# Side-chain swaps in a minibinder against an Mrr domain protein

The target was the restriction endonuclease type IV Mrr domain-containing protein.

Target sequence: MVSPQKRRGDDFERAVQDHLRSNGFPWCGRTRAGYARDHGDLHLVPGPAVIVQCKNVARLALPEWLSQLAEQVAEAGADHGVLVVKRRGVADPGRSYAVMELDAMARLLRAAGYGSELEVAG

Starting binder sequence: SEEERKIAAVKKLHAQLAKIRDKFAGGNELLQEAMEQEEQRLIKRVRTDPEFTFKVIKNRAQGYLDFLIDQFNISEEDPDVVEMEKLLDEVN

Here is the predicted structure of the unmutated complex.
């Protein structure tokens, strides 16, 4: 038997997964059990290129969660990571908060074709 | 050069991943597209980021193998999976 708190977390992860599968990421799925280290809750695409970490809790801990996400991204060799936080009282997972450090979001937007290539200053 | 060796490693690993895909999920166009996109992303990273190491290449390919095993209930003792694990061990 799982605790109600664990069930709520698992239910939210599944809702996020199903939403993403219906919105352009048909292979979005839970990370494989037995990883030596936690590589996030979900992979947006097959393999660890984009990590999604889900949180459904009453008290926000953004600094800790973003630090943990950054470690997961580095460990997996991922290109991107995003923290998805449930909105209290909102059933639609597509309305959840998506949280990234600003630099991570800038890299994602440059990869999507906005902005300019950055070069190392000489 | 090191860049050329990294690109060769990516291509070698992805050829074996494609063989596994074709064996267990042949005809799945969405999966084929996803795997081709991953290979392209890896080659781009190798060409643009000198800190994109062989360790990272191995981790990305291992993660993709793990996805295939889980998604298609592939035996880890399958000869093509064993060959993939061997190739992963050989990457510098």
């Amino acid at each position: 038997m799982v605790s109600p708190q664990k069930r709520r977390g698992d239910d939210f992860e599944r809702a996020v997964q199903d939403h993403l599968r219906s919105n352009g990421f048909p292979w979005c799925g839970r990370t494989r059990a037995g990883y030596a280290r936690d590589h996030g809750d979900l992979h947006l695409v097959p393999g660890p290129a984009v990590i999604v970490q889900c949180k459904n809790v009453a008290r926000l801990a953004l600094p800790e969660w973003l630090s943990q996400l950054a470690e997961q991204v580095a460990e997996a060799g991922a290109d991107h990571g995003v923290l998805v936080v449930k909105r209290r009282g909102v059933a639609d997972p597509g309305r959840s908060y998506a949280v990234m450090e600003l630099d991570a979001m800038a890299r994602l937007l440059r990869a999507a074709g906005y902005g300019s290539e950055l070069e190392v200053a000489g | 050069s090191e860049e050329e060796r990294k690109i060769a490693a990516v291509k070698k690993l992805h050829a074996q991943l494609a063989k596994i895909r074709d064996k267990f999920a042949g005809g799945n166009e969405l999966l084929q597209e996803a795997m081709e996109q991953e290979e392209q992303r890896l080659i781009k990273r190798v060409r643009t980021d000198p800190e994109f190491t062989f360790k990272v290449i191995k981790n990305r390919a291992q993660g993709y193998l793990d996805f295939l095993i889980d998604q298609f209930n592939i035996s880890e003792e399958d000869p093509d999976v064993v060959e993939m694990e061997k190739l992963l061990d050989e990457v510098n």

All structures and effects on binding were computed with a model rather than measured.

## p.Asn59Phe

Binder Asn59, in helix 3, hydrogen-bonded to the backbone of target Glu75. Swapping it for phenylalanine left predicted binding about the same, so the starting design was retained. The ring could not make that bond and only grazed target Pro48, Glu75 and Ala76, which suggests that the bond contributed little.

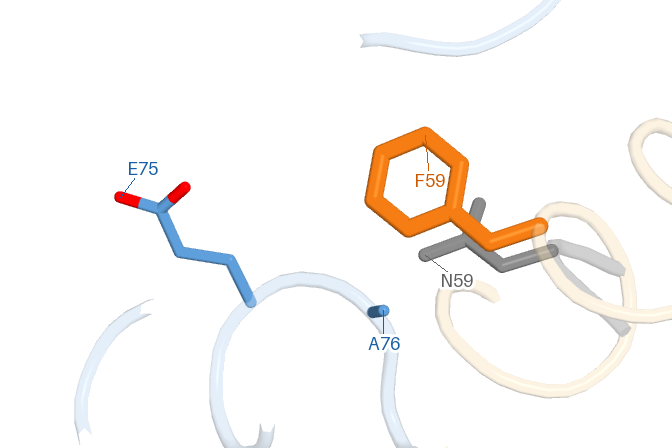
The p.Asn59Phe swap, with the old side chain in gray, the new one in orange, and target Glu75 and Ala76 in blue. Only one of the repeated predictions is pictured each time, with dashes for its possible hydrogen bonds; the text goes by what most predictions agree on, which may be fewer bonds.

## p.Arg41Gly

In binder helix 2, Arg41 brushed target Val45, Ala49 and Asp79. The glycine mutant had much the same predicted affinity and was set aside. Gly41 made no lasting contact, while binder Leu31 gained one with target Pro46, and binder Arg45 and Arg60 made new contacts with target Gly77. Arg41 was probably peripheral.

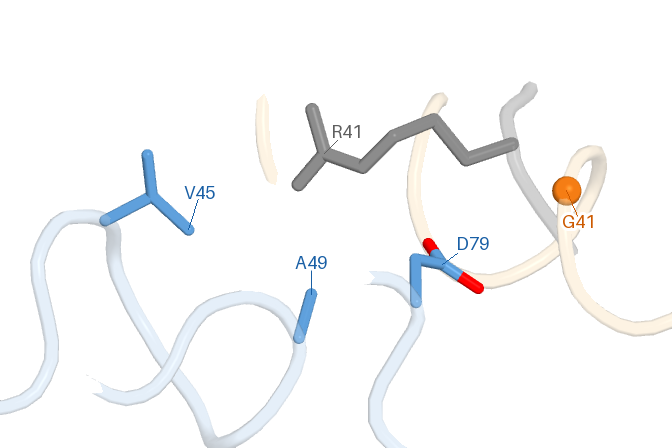
The p.Arg41Gly swap beside target Val45, Ala49 and Asp79.

## p.Leu30Lys, p.Ala34Gly, p.Arg41Lys and p.Phe67Met

Three swaps fell in binder helix 2, where Leu30 grazed target Pro26 and Trp27, Ala34 rested on target Pro46, and Arg41 lay near target Asp79. The fourth replaced Phe67 in helix 3, which sat against target Trp27 and Pro46.

This mutant underperformed the starting design in silico. Met67 kept both partners and Lys41 still brushed Asp79, but Lys30 and Gly34 had no stable contacts. Reduced hydrophobic packing or a helix loosened by glycine could explain the drop, though no swap was isolated.

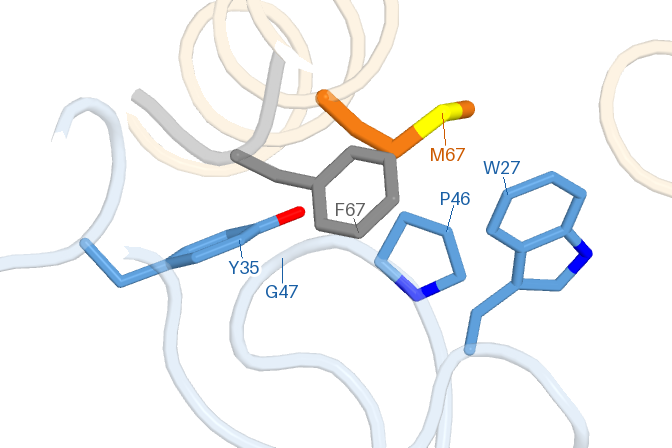
The p.Phe67Met swap with target Trp27, Tyr35, Pro46 and Gly47.

## p.Glu76Trp

Glu76, in a binder loop, only just reached target Arg32. With tryptophan there, the binder was about as likely to bind, by the model, and the swap was not kept. The large ring found no lasting partner, so this position seemed to lie outside the useful interface.

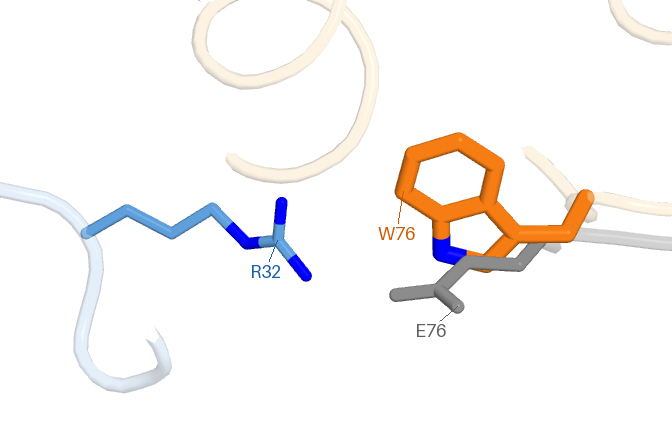
The p.Glu76Trp swap near target Arg32.

## p.Phe52Gln

Another binder loop residue, Phe52, made glancing contact with target Gly77. Predicted binding was stronger with glutamine, and this mutant became the best design so far.

Gln52 itself had no persistent target contact, but binder Arg45 gained a hydrogen bond to the backbone of target Gly77, and binder Tyr64 settled against target Gly47. The benefit was probably indirect, perhaps a small change in how the helices sat.

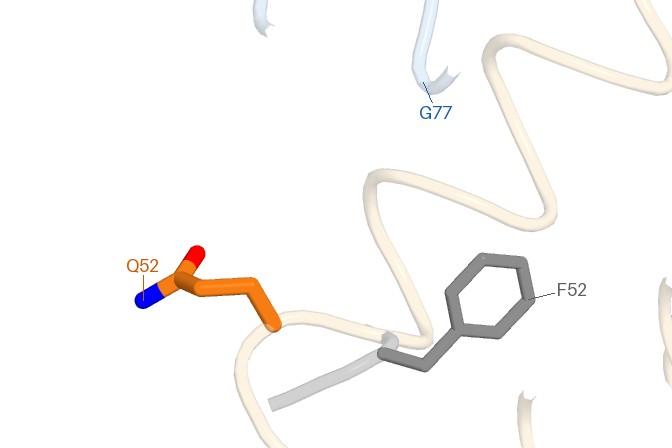
The p.Phe52Gln swap near target Gly77.

## p.Asn28Thr, p.Arg45Met, p.Arg60Met and p.Phe67Leu

Binder Arg45 (helix 2) and Arg60 (helix 3) each formed a salt bridge with target Asp79 and a hydrogen bond to the backbone of target Gly77. Arg60 also lay against target Pro48 and Ala49. The binder's loop residue Asn28 grazed target Trp27, and its Phe67 covered target Trp27 and Pro46.

Predicted affinity was far lower than for the best design so far. The model could not place the mutant reliably, so its contacts were unknown. Losing both positive charges near Asp79 is a plausible cause, but the four effects could not be separated.

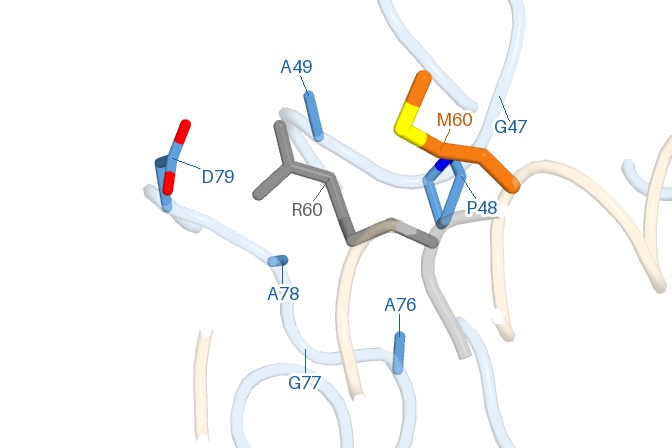
The p.Arg60Met swap, laid onto the earlier design's pose, with target Pro48, Ala49, Gly77 and Asp79 among the residues drawn.

## p.Arg45Ile and p.Phe67Ala

Binder Arg45 held the target's Asp79 side chain and the backbone of its Gly77 and Ala78, while binder Phe67 leaned on target Trp27 and Pro46. The double mutant was predicted to bind far worse. No trustworthy arrangement of the complex emerged. Isoleucine cannot supply arginine's polar bonds and alanine cannot fill a ring's space, so two anchors may have gone at once.

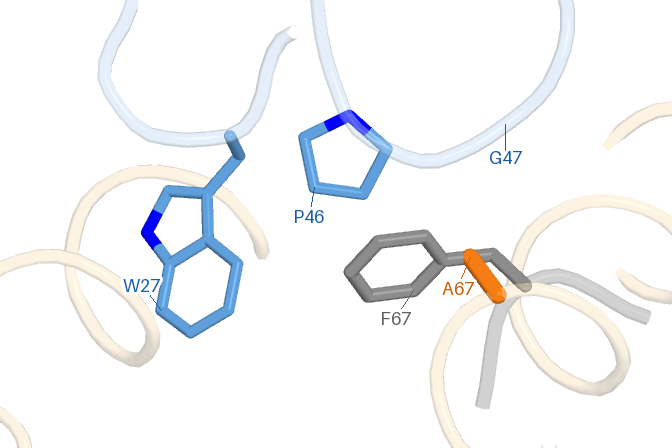
The p.Phe67Ala swap with target Trp27, Pro46 and Gly47.

## p.Gly63Asn

Gly63, in binder helix 3, lightly touched target Gly47 and Pro48. Asparagine made predicted binding much weaker.

Asn63 pressed against target Pro48 and hydrogen-bonded to the backbone of target Ala76. Despite further gains elsewhere, binder Val56 lost target Gly77 and binder Asn59 lost its bond to target Glu75. Having no side chain, glycine probably let the helix approach closely, and added bulk may have displaced it.

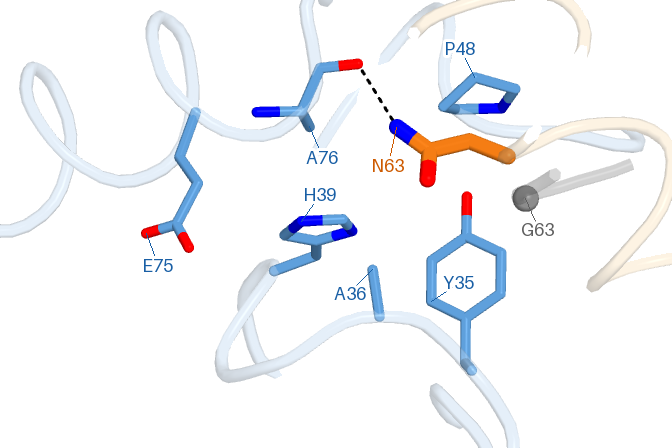
The p.Gly63Asn swap amid target residues including Tyr35, Pro48, Glu75 and Ala76.

## p.Gly63Glu

The same binder glycine, beside target Gly47 and Pro48, was next swapped for glutamate. This mutant underperformed the best design so far in silico. Glu63 lay against target Tyr35 and Pro48, and binder Asn59 moved its hydrogen bond from the backbone of target Glu75 to that of Ala76. Both a neutral and a charged replacement had now added contacts yet lost ground, pointing to crowding as the likely problem.

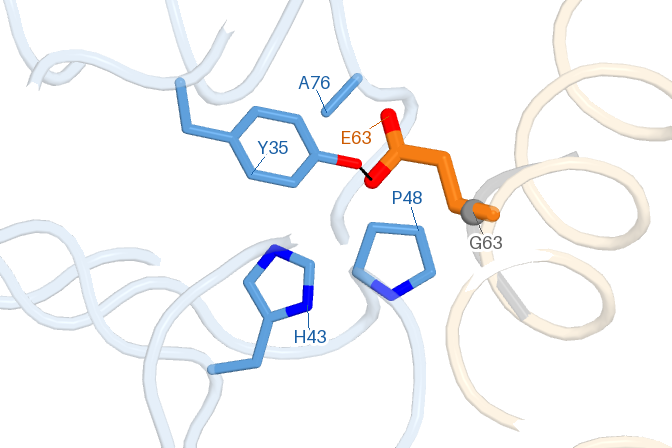
The p.Gly63Glu swap with target Tyr35, His43, Pro48 and Ala76.

## p.Leu30Phe, p.Arg41His, p.Arg45Leu and p.Ile69Glu

Binder Leu30 skimmed target Trp27, and binder Arg41 skimmed target Val45, Ala49 and Asp79. The binder's Arg45 bonded to target Gly77, Ala78 and Asp79, while its Ile69, in helix 3, rested on target Arg32.

By the model, the mutant was far less likely to bind. Phe30 still only skimmed Trp27, the other three new residues made no stable contact, and binder Val56 came off target Gly77. Losing the Arg45 bonds is a reasonable explanation, although the other swaps may have contributed.

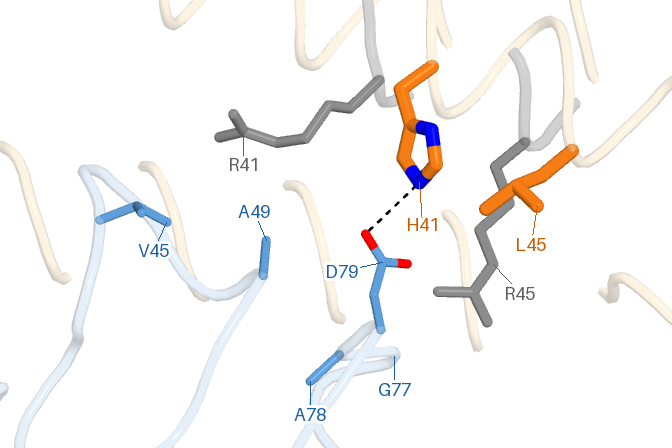
The p.Arg45Leu and p.Arg41His swaps with target Val45, Ala49, Gly77, Ala78 and Asp79.

## p.Arg60Tyr

Binder Arg60 lay across target Pro48, Ala49 and Gly77, bonded to the Gly77 backbone and paired with target Asp79. With tyrosine in its place, predicted affinity was much lower.

Tyr60 preserved the packing and the hydrogen bond but lacked the salt bridge. Binder Ala34 also lost target Pro46, and binder Arg45 lost its bond to target Ala78. With so much else retained at position 60, the positive charge appeared to be important.

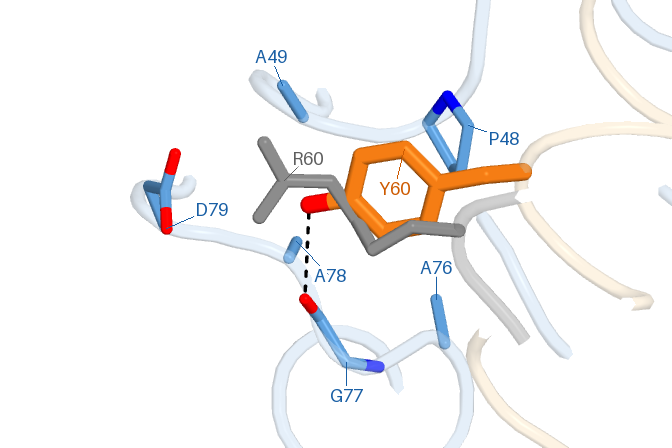
The p.Arg60Tyr swap with target Pro48, Ala49 and Ala76 through Asp79.

## p.Val56Gln and p.Asp66His

In binder helix 3, Val56 rested on target Gly77 and Asp66 formed a salt bridge with target Arg32. The double mutant outperformed the best design so far in silico, and both swaps were carried forward.

Gln56 kept the Gly77 contact and added a hydrogen bond to the backbone of target Ala74. His66 stayed against Arg32 without the salt bridge, and binder Asn59 and Arg60 gained contacts with target Ala76. Glutamine's longer, polar side chain may have helped, but neither swap was tested alone.

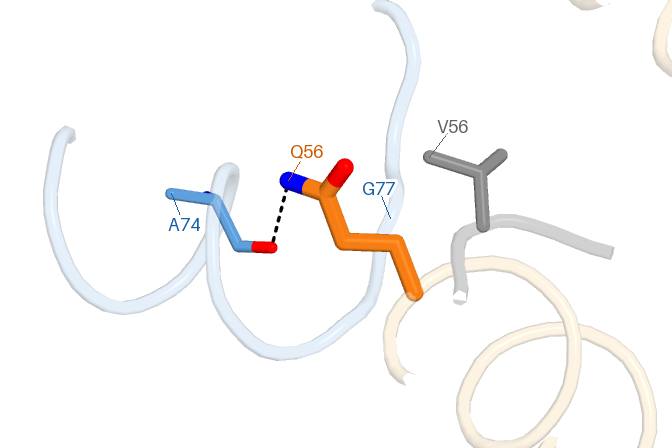
The p.Val56Gln swap beside target Ala74 and Gly77.

## p.Gln56Tyr

Binder Gln56, which now engaged target Ala74 and Gly77, was swapped for tyrosine. The mutant was predicted to bind much worse. Tyr56 still touched Gly77 but made no bond to Ala74. Binder Arg45 also lost its bonds to the target backbone, and binder Asn59 left target Ala76, suggesting that the bulky ring disturbed its neighbors.

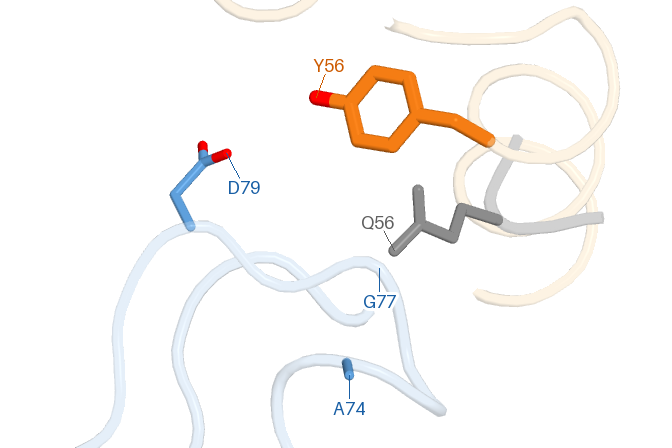
The p.Gln56Tyr swap with target Ala74, Gly77 and Asp79.

## p.Leu42Val

Leu42, in binder helix 2, had no sustained contact with the target. Predicted affinity was higher with the smaller valine, making this the best design so far. Val42 did not engage the target either, and the contacts do not explain the gain.

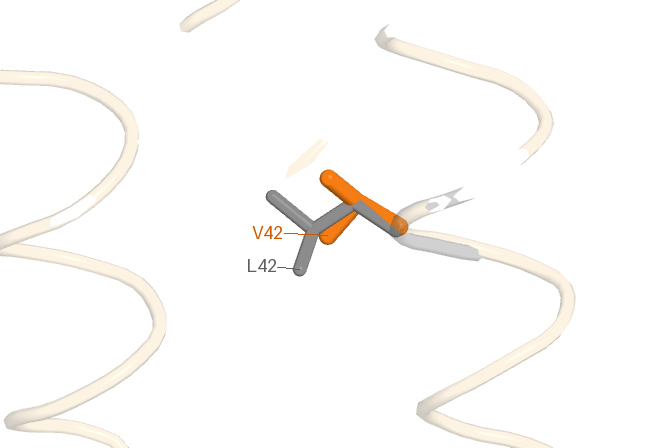
The p.Leu42Val swap, with no target residue close enough to be drawn.

## p.Gln52Phe, p.Tyr64Val, p.His66Asp and p.Asp70Gly

The binder's loop residue Gln52 had no regular target partner. In helix 3, Tyr64 lay on target Pro46 and Gly47, His66 by now rested on target Tyr35, and Asp70 formed a salt bridge with target Arg32. Together the swaps gave stronger predicted binding, and all four were kept, returning positions 52 and 66 to their starting residues.

Phe52 settled on target Gly77, Val64 only grazed the tyrosine's former partners, Asp66 kept Tyr35, and Gly70 lost Arg32. Binder Asn28, Ala34 and Arg60 gained packing on target Trp27, Pro46 and Gly77, respectively, while some hydrogen bonds to the target backbone disappeared. A better overall fit may have outweighed the lost polar bonds. Since removing Phe52 had helped earlier, either its effect depended on its surroundings or the other swaps covered its cost.

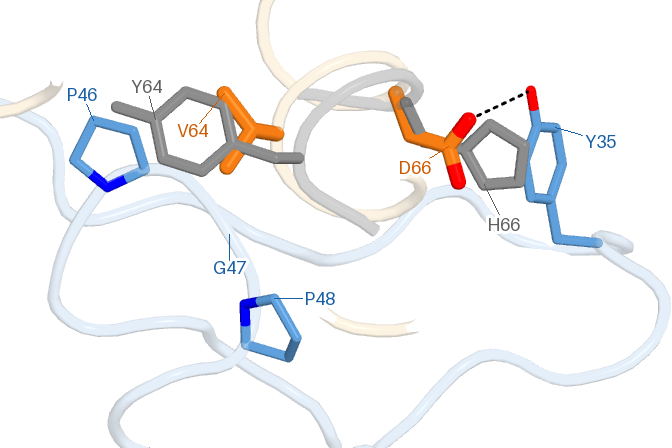
The p.Tyr64Val and p.His66Asp swaps with target Tyr35, Pro46, Gly47 and Pro48.

## p.Gln56Tyr and p.Arg60Tyr

Binder Gln56 bonded to the backbone of target Ala74, and binder Arg60 engaged target Pro48, Ala49, Gly77 and Asp79. Two tyrosines left the mutant less likely to bind, by the model, than the best design so far.

This time Tyr56 kept the Ala74 bond, whereas Tyr60 merely brushed target Gly47 and Pro48. Binder Arg41 picked up a salt bridge with target Asp79, which may explain why the drop was milder than for either tyrosine alone, although those mutants had different parents.

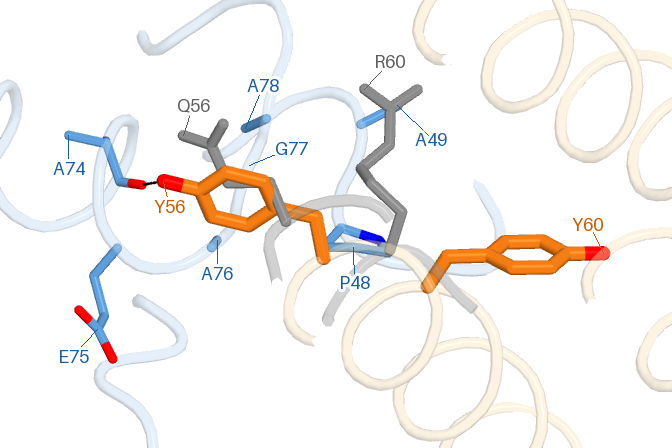
The p.Arg60Tyr and p.Gln56Tyr swaps with target Pro48, Ala49 and Ala74 through Ala78.

## p.Glu38Ala

Glu38, in binder helix 2, made faint contact with target Pro46 and Ala49. Predicted binding was essentially unchanged with alanine, and the swap was not adopted. Ala38 still grazed Pro46, so neither glutamate's length nor its charge seemed necessary.

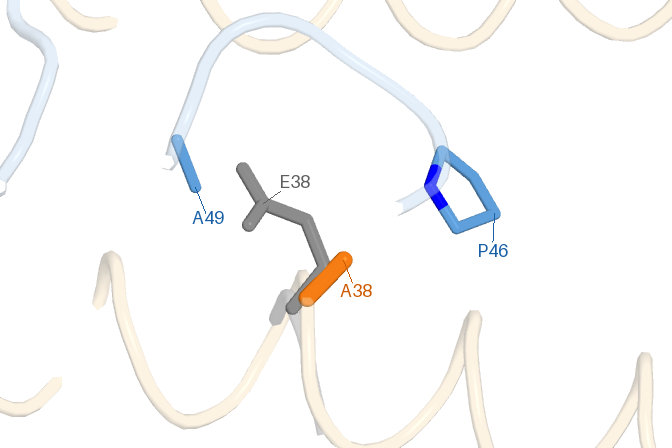
The p.Glu38Ala swap near target Pro46 and Ala49.

## p.Glu38Thr and p.Phe67Val

Binder Glu38 sat at the edge of target Pro46 and Ala49, while binder Phe67 lay against target Trp27 and Pro46. The mutant underperformed by a wide margin in silico.

Thr38 remained marginal, and Val67 lost Trp27, only skimming target Pro46 and Gly47. New salt bridges from binder Asp66 and Glu76 to target Arg32 did not compensate. Because position 38 had tolerated alanine, loss of the ring is the likelier cause, though threonine could have played a part.

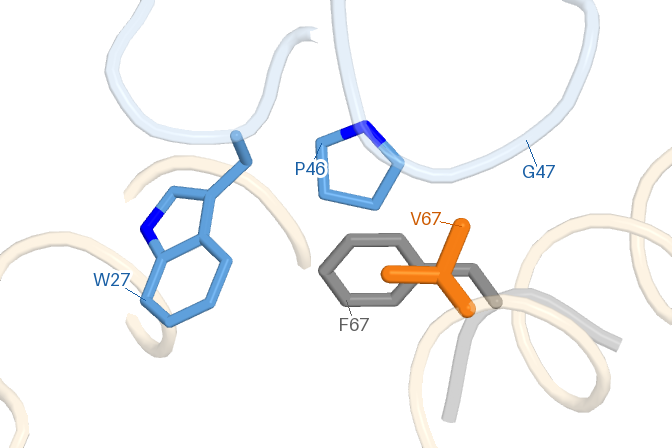
The p.Phe67Val swap with target Trp27, Pro46 and Gly47.

## The resulting design

The best design overall carried p.Leu42Val, p.Val56Gln, p.Tyr64Val and p.Asp70Gly. It was predicted to bind far better than the starting design, and its interface was modelled with confidence.

Final binder sequence: SEEERKIAAVKKLHAQLAKIRDKFAGGNELLQEAMEQEEQRVIKRVRTDPEFTFKQIKNRAQGVLDFLIGQFNISEEDPDVVEMEKLLDEVN

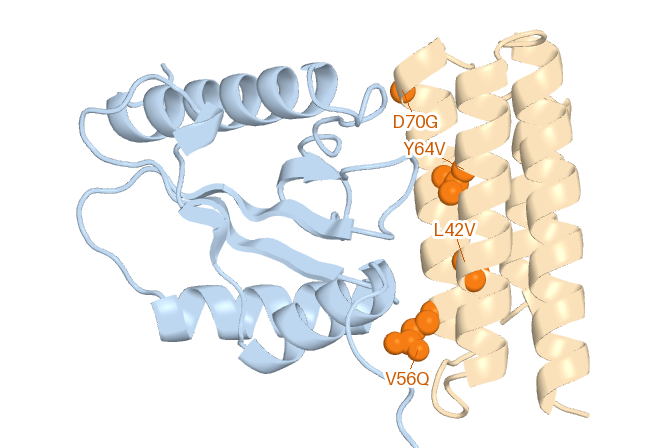
The whole final complex, with the target in pale blue, the binder in pale orange, and side chains that differ from the start as orange spheres.

## What this target wants from a binder

The predictions favored a binder that held two patches. At the target's stretch from Ala74 to Asp79, they favored arginines at binder positions 45 and 60, both pairing with Asp79 and bonding to the nearby backbone, along with glutamine at 56. The evidence was most direct for Arg60, since Arg45 was only ever swapped alongside other residues. At target Trp27 and Pro46, they favored a large hydrophobic side chain, binder Phe67, with binder Leu31 and Ala34 on the same patch. Every mutant lacking Phe67 had lower predicted affinity, though each carried other swaps.

The model also preferred glycine at binder position 63, facing target Pro48, and valine at 42, away from the interface. Binder Val64 and Gly70 were favored only as part of a group, while positions 38, 41, 59 and 76 each tolerated the single swap tried. The predictions argued against removing either key arginine, shrinking Phe67, adding bulk at 63, or placing tyrosine at 56 or 60. Salt bridges to target Arg32 appeared dispensable, and extra contacts alone were a poor guide to stronger predicted binding.